# Nanobody variants against Flavobacterium cytochrome b562

The target was cytochrome b562 from Flavobacterium, and the binder was a nanobody (VHH).

Target sequence: MKFVKFAVAIVAFLAFQNLQAQSATAKWAPLNEYHELLSKTFHPAEGGNLTPIKNSHDALVQKSEALDVTTMPADLKTSKAVENIAVLQKLTKKLSELITNRAPDVEIMRTFQNVHDVFHRIEESCNHPNR

Starting nanobody: DVQLVESGGGLVQAGGSLRLSCAASGFTFSYSSMLWGRQAPGKGREWVSGISASGGSTAYASSVKGRFTISRDNAKNTLYLQMNNLKPEDTALYYCARFGLVDDGDEFDYWGQGTQVTVSS

Backbone model:
């Protein structure tokens, strides 16, 4: 009995640690959903494998369109984050168009790197709202 | 004027190594992501490797991963490509490119003239 209560406390403590260290993605579900697909597709691309993004670019566009700033938590809603969300949506759509049009991988990767960088700027501005 | 000047190409035997340099001027180098591309005779442009503005993130084409290393020295405005274990298939004109993003999300790129790498068997 005491061991089971200790194991439950360890799991709750690890979940609490994640909440205290959470980024903007944990506070706003559409941003987390975008980030999860971005991570799954960009990590292989860093190793030269563009197949995941080529198969999922339509889904990534849909997740970018779900980034509706009117639903954004007020404590995350900086002017830089709002501006960069618009840029992210534009670049995600461009990335999808490049893939649909069978652009060379150099052009796809250029735009995908910019998507990745803009997403990190959104995270940074959301995580430092008092700055 | 933006200028990208590649150097360090040459003739090398298979299994050998070369280090390419790309000297950048006319822009703030530390703000730009950079890449290496190559073009073999009669073929289209191939992406080789990319590096973030800070140098903290790198990416490689599968054909060169583990053999080539991209790096940058922002104090010297210079991009590098260390090429090890060269193969005849690596024979190409190698060029660096600057990619940038304006605040409204418009993308822009500049390309160097290139440096020839020839790998003999």
């Amino acid at each position: 009995m005491k061991f089971v209560k200790f194991a439950v406390a360890i799991v709750a403590f690890l979940a609490f640690q994640n909440l205290q260290a959470q980024s903007a993605t944990a506070k706003w579900a559409p941003l987390n959903e975008y980030h999860e697909l971005l991570s799954k597709t960009f990590h292989p691309a860093e190793g030269g494998n563009l197949t995941p993004i080529k198969n999922s670019h339509d889904a990534l566009v849909q997740k970018s369109e779900a980034l509706d700033v009117t639903t954004m938590p007020a404590d995350l809603k900086t002017s830089k984050a709002v501006e960069n969300i618009a840029v992210l949506q534009k670049l995600t759509k461009k990335l999808s168009e490049l893939i649909t049009n069978r652009a060379p991988d150099v052009e796809i990767m250029r735009t995908f790197q910019n998507v990745h960088d803009v997403f990190h700027r959104i995270e940074e501005s959301c995580n430092h709202p008092n700055r | 004027d933006v200028q990208l000047v590649e150097s360090g190409g040459g003739l090398v035997q298979a299994g050998g190594s070369l280090r390419l340099s790309c000297a950048a001027s006319g822009f703030t180098f530390s703000y730009s992501s950079m890449l290496w591309g190559r073009q073999a005779p009669g073929k289209g442009r191939e992406w080789v490797s990319g590096i973030s503005a800070s140098g903290g993130s790198t990416a490689y084409a599968s054909s060169v991963k583990g053999r080539f290393t991209i790096s940058r020295d922002n104090a010297k405005n210079t991009l590098y490509l260390q090429m090890n274990n060269l193969k005849p298939e690596d024979t190409a004109l190698y060029y660096c490119a600057r990619f940038g993003l304006v605040d409204d999300g418009d993308e822009f790129d500049y390309w160097g003239q290139g440096t020839q790498v020839t790998v003999s068997s």

The site was mostly helical. It comprised the target's A45 to G48, where a helix ran into a loop, a helical face from V87 to K94, and another from V106 to R121. Residues are numbered sequentially along each chain, with no antibody numbering scheme.

All structures and outcomes were computed rather than measured, with the effect of each substitution inferred from the predicted interface. Each variant was built on, and compared with, the best design at that point, called the parent sequence.

## 1. E to Q at position 107

The nanobody's E107, in CDR3, lay against the target's L91, K94, R110 and T111. It formed salt bridges with K94 and R110 and hydrogen bonds with T111 and N114. With glutamine there, the variant was a poorer predicted binder, and the parent sequence was kept. No reliable pose emerged. Glutamine has nearly the same shape and can still form hydrogen bonds, so the missing negative charge was the likely cause.

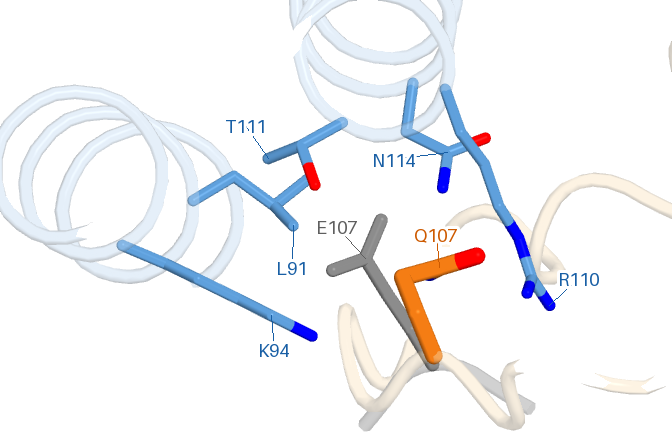
E to Q at position 107, with the old side chain in gray, the new one in orange, and target residues L91, K94, R110, T111 and N114 in blue. Only one of the repeated predictions is pictured each time, with dashes for its possible hydrogen bonds; only those that persist from model to model count as bonds in the text.

## 2. E to F at position 107

Phenylalanine replaced the same glutamate, which had paired with the target's K94 and R110 and rested against L91. This gave a poorer predicted binder, so E107 stayed. The variant could not be placed on the target with confidence. An aromatic ring offers nonpolar surface, but it probably could not compensate for the carboxylate's salt bridges and hydrogen bonds.

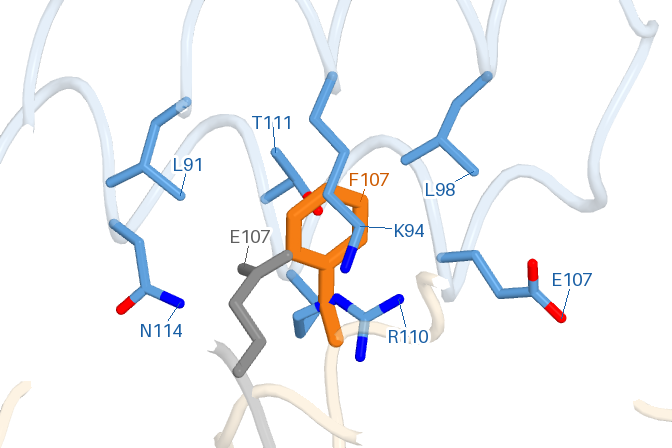
E to F at position 107, laid onto the parent's pose, with target residues including L91, K94, R110, T111 and N114.

## 3. L to V at position 101

L101 in CDR3, which packed against the target's L91 and N114, was shortened to valine. The variant was a far better predicted binder and became the parent sequence. V101 still touched L91, and the backbone of the neighboring nanobody residue G100 gained a hydrogen bond to the target's N114. The smaller, beta-branched side chain may have let the loop settle closer to the helix while preserving hydrophobic contact.

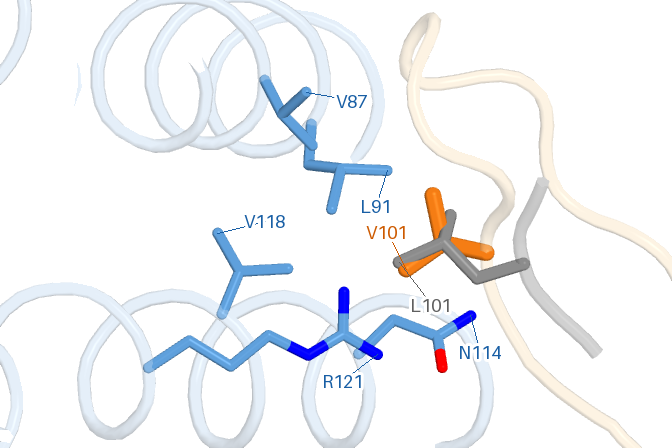
L to V at position 101, with target residues V87, L91, N114, V118 and R121.

## 4. V to G at position 101

Glycine removed the side chain of V101, which had rested on the target's L91. The result was a far poorer predicted binder, and valine was retained. The pose was too uncertain for contacts to be read. Glycine presumably gave up the hydrophobic packing and also made CDR3 more flexible.

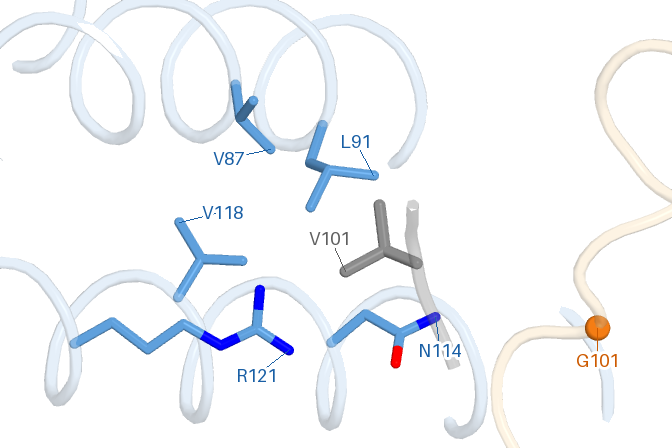
V to G at position 101, laid onto the parent's pose, with target residues V87, L91, N114, V118 and R121.

## 5. A to H at position 59

A59 in CDR2 sat against the target's E46 and was changed to histidine. Predicted binding was about the same, and the substitution was not carried forward. H59 kept the E46 contact and also reached the target's M109. There was evidently room for a ring, although the extra contact brought no clear benefit.

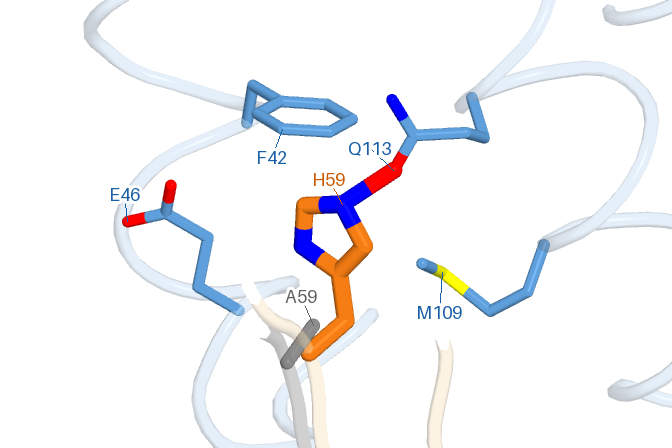
A to H at position 59, with target residues F42, E46, M109 and Q113.

## 6. E to T at position 107

Threonine took the place of E107, the partner of the target's K94, R110, T111 and N114. This variant was a far poorer predicted binder and was set aside. It had no dependable pose. Threonine is neutral and short, so it could not form the salt bridges, and its hydroxyl probably fell short of glutamate's hydrogen-bond partners.

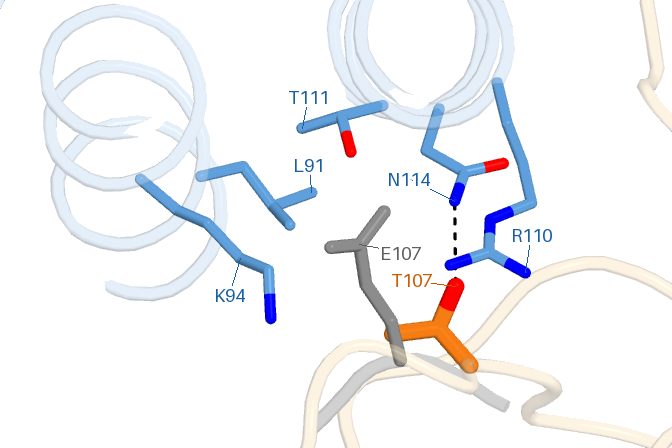
E to T at position 107, with target residues L91, K94, R110, T111 and N114.

## 7. G to A at position 105

G105 in CDR3, which only grazed the target's V87, K90 and L91, became alanine. Adding this methyl group produced a far poorer predicted binder, and glycine stayed. The binding geometry was left uncertain. Glycine can adopt backbone angles that other residues disfavor and can fit where a side chain cannot, and either property might have mattered here.

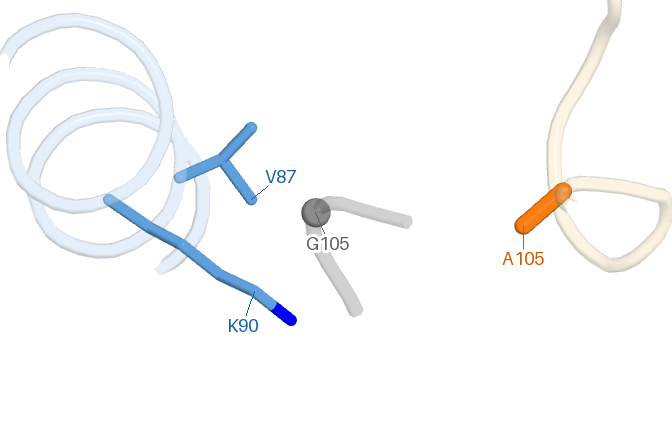
G to A at position 105, laid onto the parent's pose, with target residues V87 and K90.

## 8. D to E at position 104

D104 in CDR3 made a backbone hydrogen bond to the target's K90. Glutamate kept its charge and lengthened the side chain by a methylene group. The variant came out a far poorer predicted binder, leaving the parent sequence unchanged. No trustworthy pose was obtained, and a backbone contact alone did not explain the loss. The longer acidic side chain may have disturbed the shape of the loop.

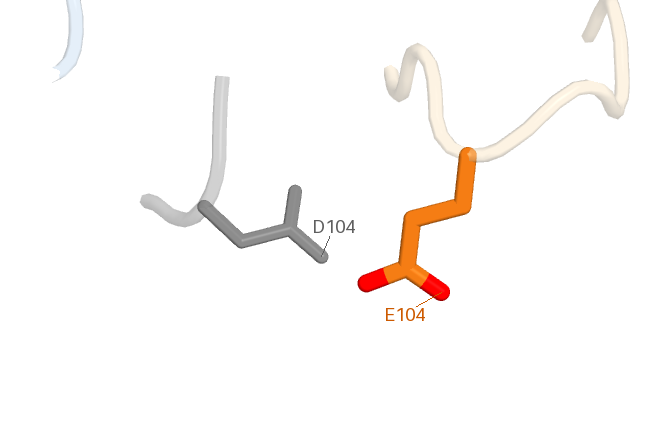
D to E at position 104, laid onto the parent's pose, with no target residue close enough to be drawn.

## 9. V to P at position 101

Proline was substituted for V101, the CDR3 residue in contact with the target's L91. It made the nanobody a far poorer predicted binder, so V101 remained. The complex could not be modelled confidently. Proline is nonpolar and close to valine in size, but it restricts the backbone and lacks an amide hydrogen. That may have distorted the segment where the nanobody's G100 met the target's N114.

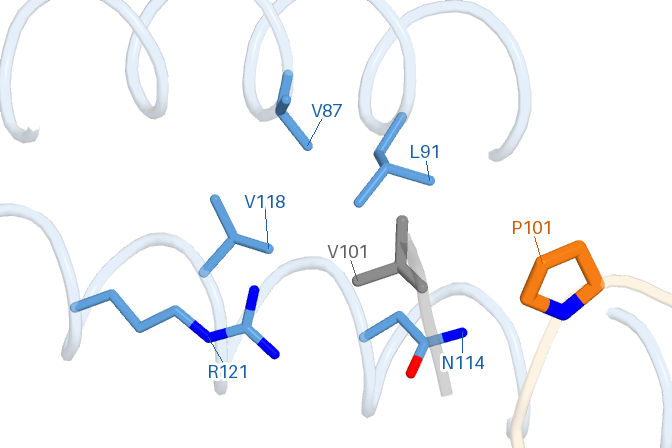
V to P at position 101, laid onto the parent's pose, with target residues V87, L91, N114, V118 and R121.

## 10. S to T at position 33

S33 in CDR1, in marginal contact with the target's D117, was changed to threonine. A far poorer predicted binder resulted, and serine was kept. With no reliable pose, the contacts gave little explanation. Threonine retains the hydroxyl, so its added methyl group may have crowded nearby residues or turned that hydroxyl away from D117.

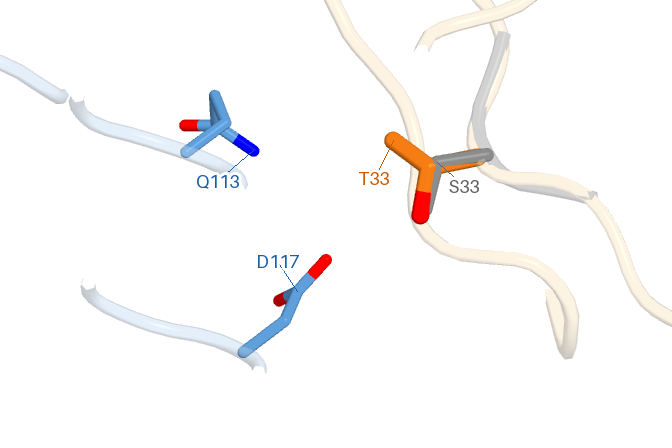
S to T at position 33, laid onto the parent's pose, with target residues Q113 and D117.

## 11. D to N at position 104

Asparagine replaced D104, the CDR3 residue with a backbone hydrogen bond to the target's K90. This variant was a better predicted binder and became the parent sequence, now carrying V101 and N104. The hydrogen bond to K90 was unchanged, so the contacts did not account for the gain. One possibility is that removing a charge while keeping aspartate's length eased repulsion within a loop that also held the nanobody's D103, D106 and E107.

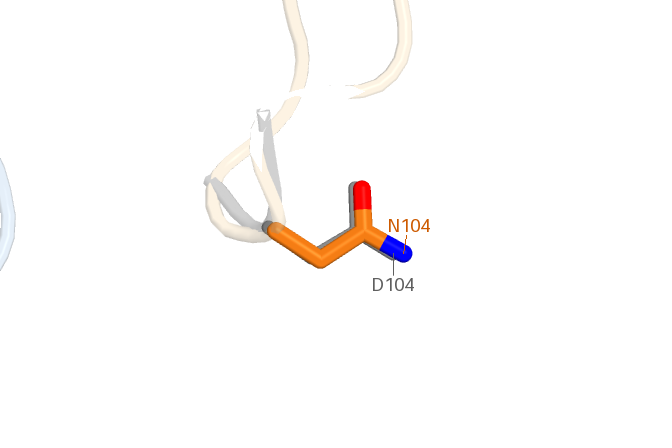
D to N at position 104, with no target residue close enough to be drawn.

## 12. D to E at position 103

D103 in CDR3, which just brushed the target's V87, was lengthened to glutamate. The variant was a far poorer predicted binder and was dropped. E103 placed its carboxylate close to the target's E83. The extra reach probably brought these negative charges near enough to repel each other.

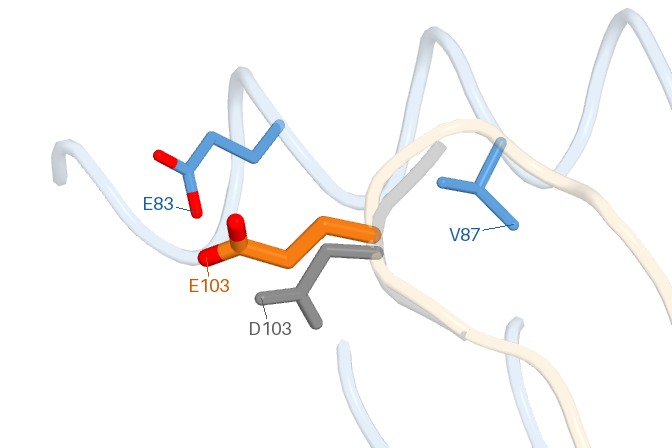
D to E at position 103, with target residues E83 and V87.

## 13. A to Y at position 59

Tyrosine was introduced in place of A59, which touched the target's E46. As a predicted binder the variant was roughly level with the parent sequence, which was kept. Y59 lay against the target's F42, E46 and Q113. As with histidine, broader contact brought no clear advantage, perhaps because the cost of partly burying a polar group offset the added packing.

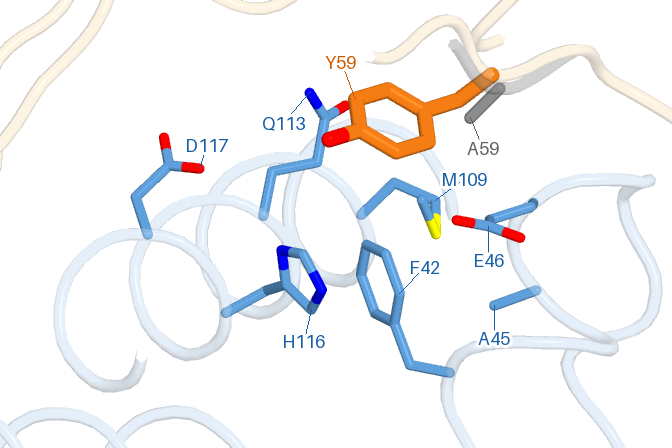
A to Y at position 59, with target residues including F42, E46, M109 and Q113.

## 14. T to H at position 58

T58 in CDR2 had only a glancing contact with the target's E46 and was replaced by histidine. Predicted binding hardly moved, and threonine stayed. H58 was similarly peripheral to E46, which suggested that this side chain pointed mostly away from the target.

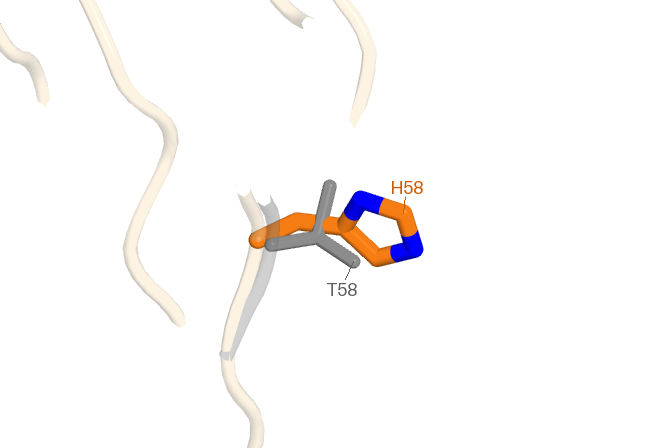
T to H at position 58, with no target residue close enough to be drawn.

## 15. T to R at position 58

Arginine put a positive charge in place of T58, on the fringe of the target's E46. The variant was neither a clearly better nor a clearly poorer predicted binder and was not adopted. R58 only skimmed E46 and formed no salt bridge, probably because its side chain faced elsewhere. Across the interface, the nanobody's E107 lost its packing against the target's R110, though not the salt bridge, at no apparent cost.

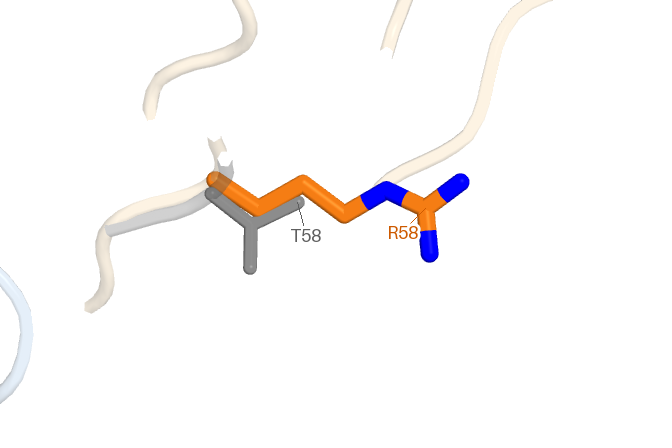
T to R at position 58, with no target residue close enough to be drawn.

## 16. G to V at position 105

Valine replaced G105, which lightly touched the target's V87, K90 and L91. This was a far poorer predicted binder, and the parent sequence stood. Its placement on the target was unreliable. Although the target offered hydrophobic neighbors, a branched side chain probably met the same limits of space or backbone geometry as alanine had.

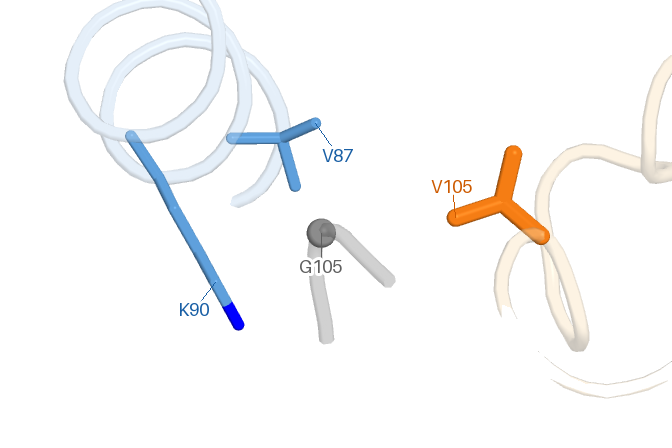
G to V at position 105, laid onto the parent's pose, with target residues V87 and K90.

## 17. G to Q at position 105

G105, at the edge of the target's V87, K90 and L91, was changed to the flexible, polar glutamine. The substitution yielded a far poorer predicted binder and was not kept. No convincing pose was found. Small, branched and polar side chains had all fared badly here, which pointed to a need for glycine itself.

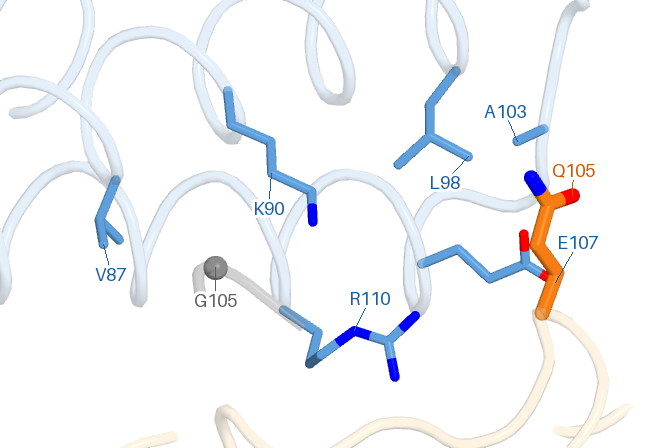
G to Q at position 105, laid onto the parent's pose, with target residues including V87, K90, L98 and R110.

## 18. E to T at position 107

Threonine again replaced E107, this time in the parent sequence carrying N104. The glutamate had held its salt bridges to the target's K94 and R110 and its hydrogen bonds to T111 and N114. The variant was a far poorer predicted binder, and E107 was retained. Its pose was again uncertain, and the substitution at position 104 had apparently not reduced the need for a long, acidic side chain here.

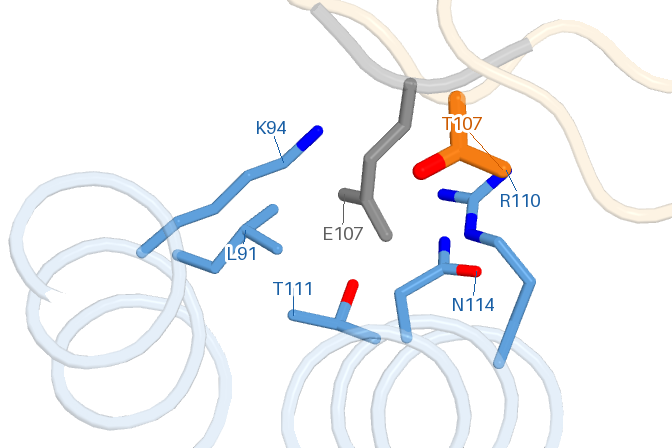
E to T at position 107, laid onto the parent's pose, with target residues L91, K94, R110, T111 and N114.

## The resulting design

The best design overall was variant 11, which combined L to V at position 101 with D to N at position 104. It was a far better predicted binder than the starting nanobody, and its interface was modelled with moderate confidence.

Final sequence: DVQLVESGGGLVQAGGSLRLSCAASGFTFSYSSMLWGRQAPGKGREWVSGISASGGSTAYASSVKGRFTISRDNAKNTLYLQMNNLKPEDTALYYCARFGVVDNGDEFDYWGQGTQVTVSS

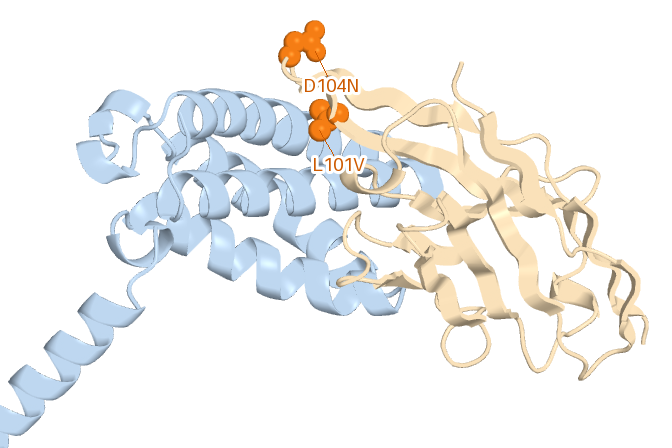
The whole final complex, with the target in pale blue, the nanobody in pale orange, and the side chains that differ from the start as orange spheres.

## What the predictions favored

CDR3 carried much of the modelled interface, presenting acidic side chains to the target's basic residues. The predictions favored glutamate at nanobody position 107, where it paired with the target's K94 and R110 and hydrogen-bonded to T111 and N114. Glutamine, phenylalanine and threonine all fell short. The nanobody's D106 and D109 formed salt bridges with the target's K90 and R110 respectively, and its F99 lay against R110, Q113 and N114, although these positions were not varied.

Loop shape appeared to matter alongside charge. Nanobody position 101 suited the compact, hydrophobic valine, which touched the target's L91 and N114 in the final model, beside the backbone hydrogen bond from G100. Position 104 did best with the short, neutral asparagine, and position 105 with glycine. In CDR1, serine was preferred to threonine at position 33, and it hydrogen-bonded to the target's D117 in the final model.

Other contacts were modelled but not tested by substitution. The nanobody's W47 and W111 covered the target's V106, with W47 also reaching M109. Its S57 hydrogen-bonded to the target's E46, and its Y60 paired backbone to backbone with E46 and G48. Between them, positions 58 and 59 accepted larger side chains without clear gain.

The predictions argued against removing the charge at nanobody position 107, adding a side chain at 105, placing leucine, glycine or proline at 101, or extending 103 or 104 to glutamate. They favored a CDR3 with compact residues where it approached the helices, and with negative charge directed toward the target's K90, K94 and R110 and away from its E83.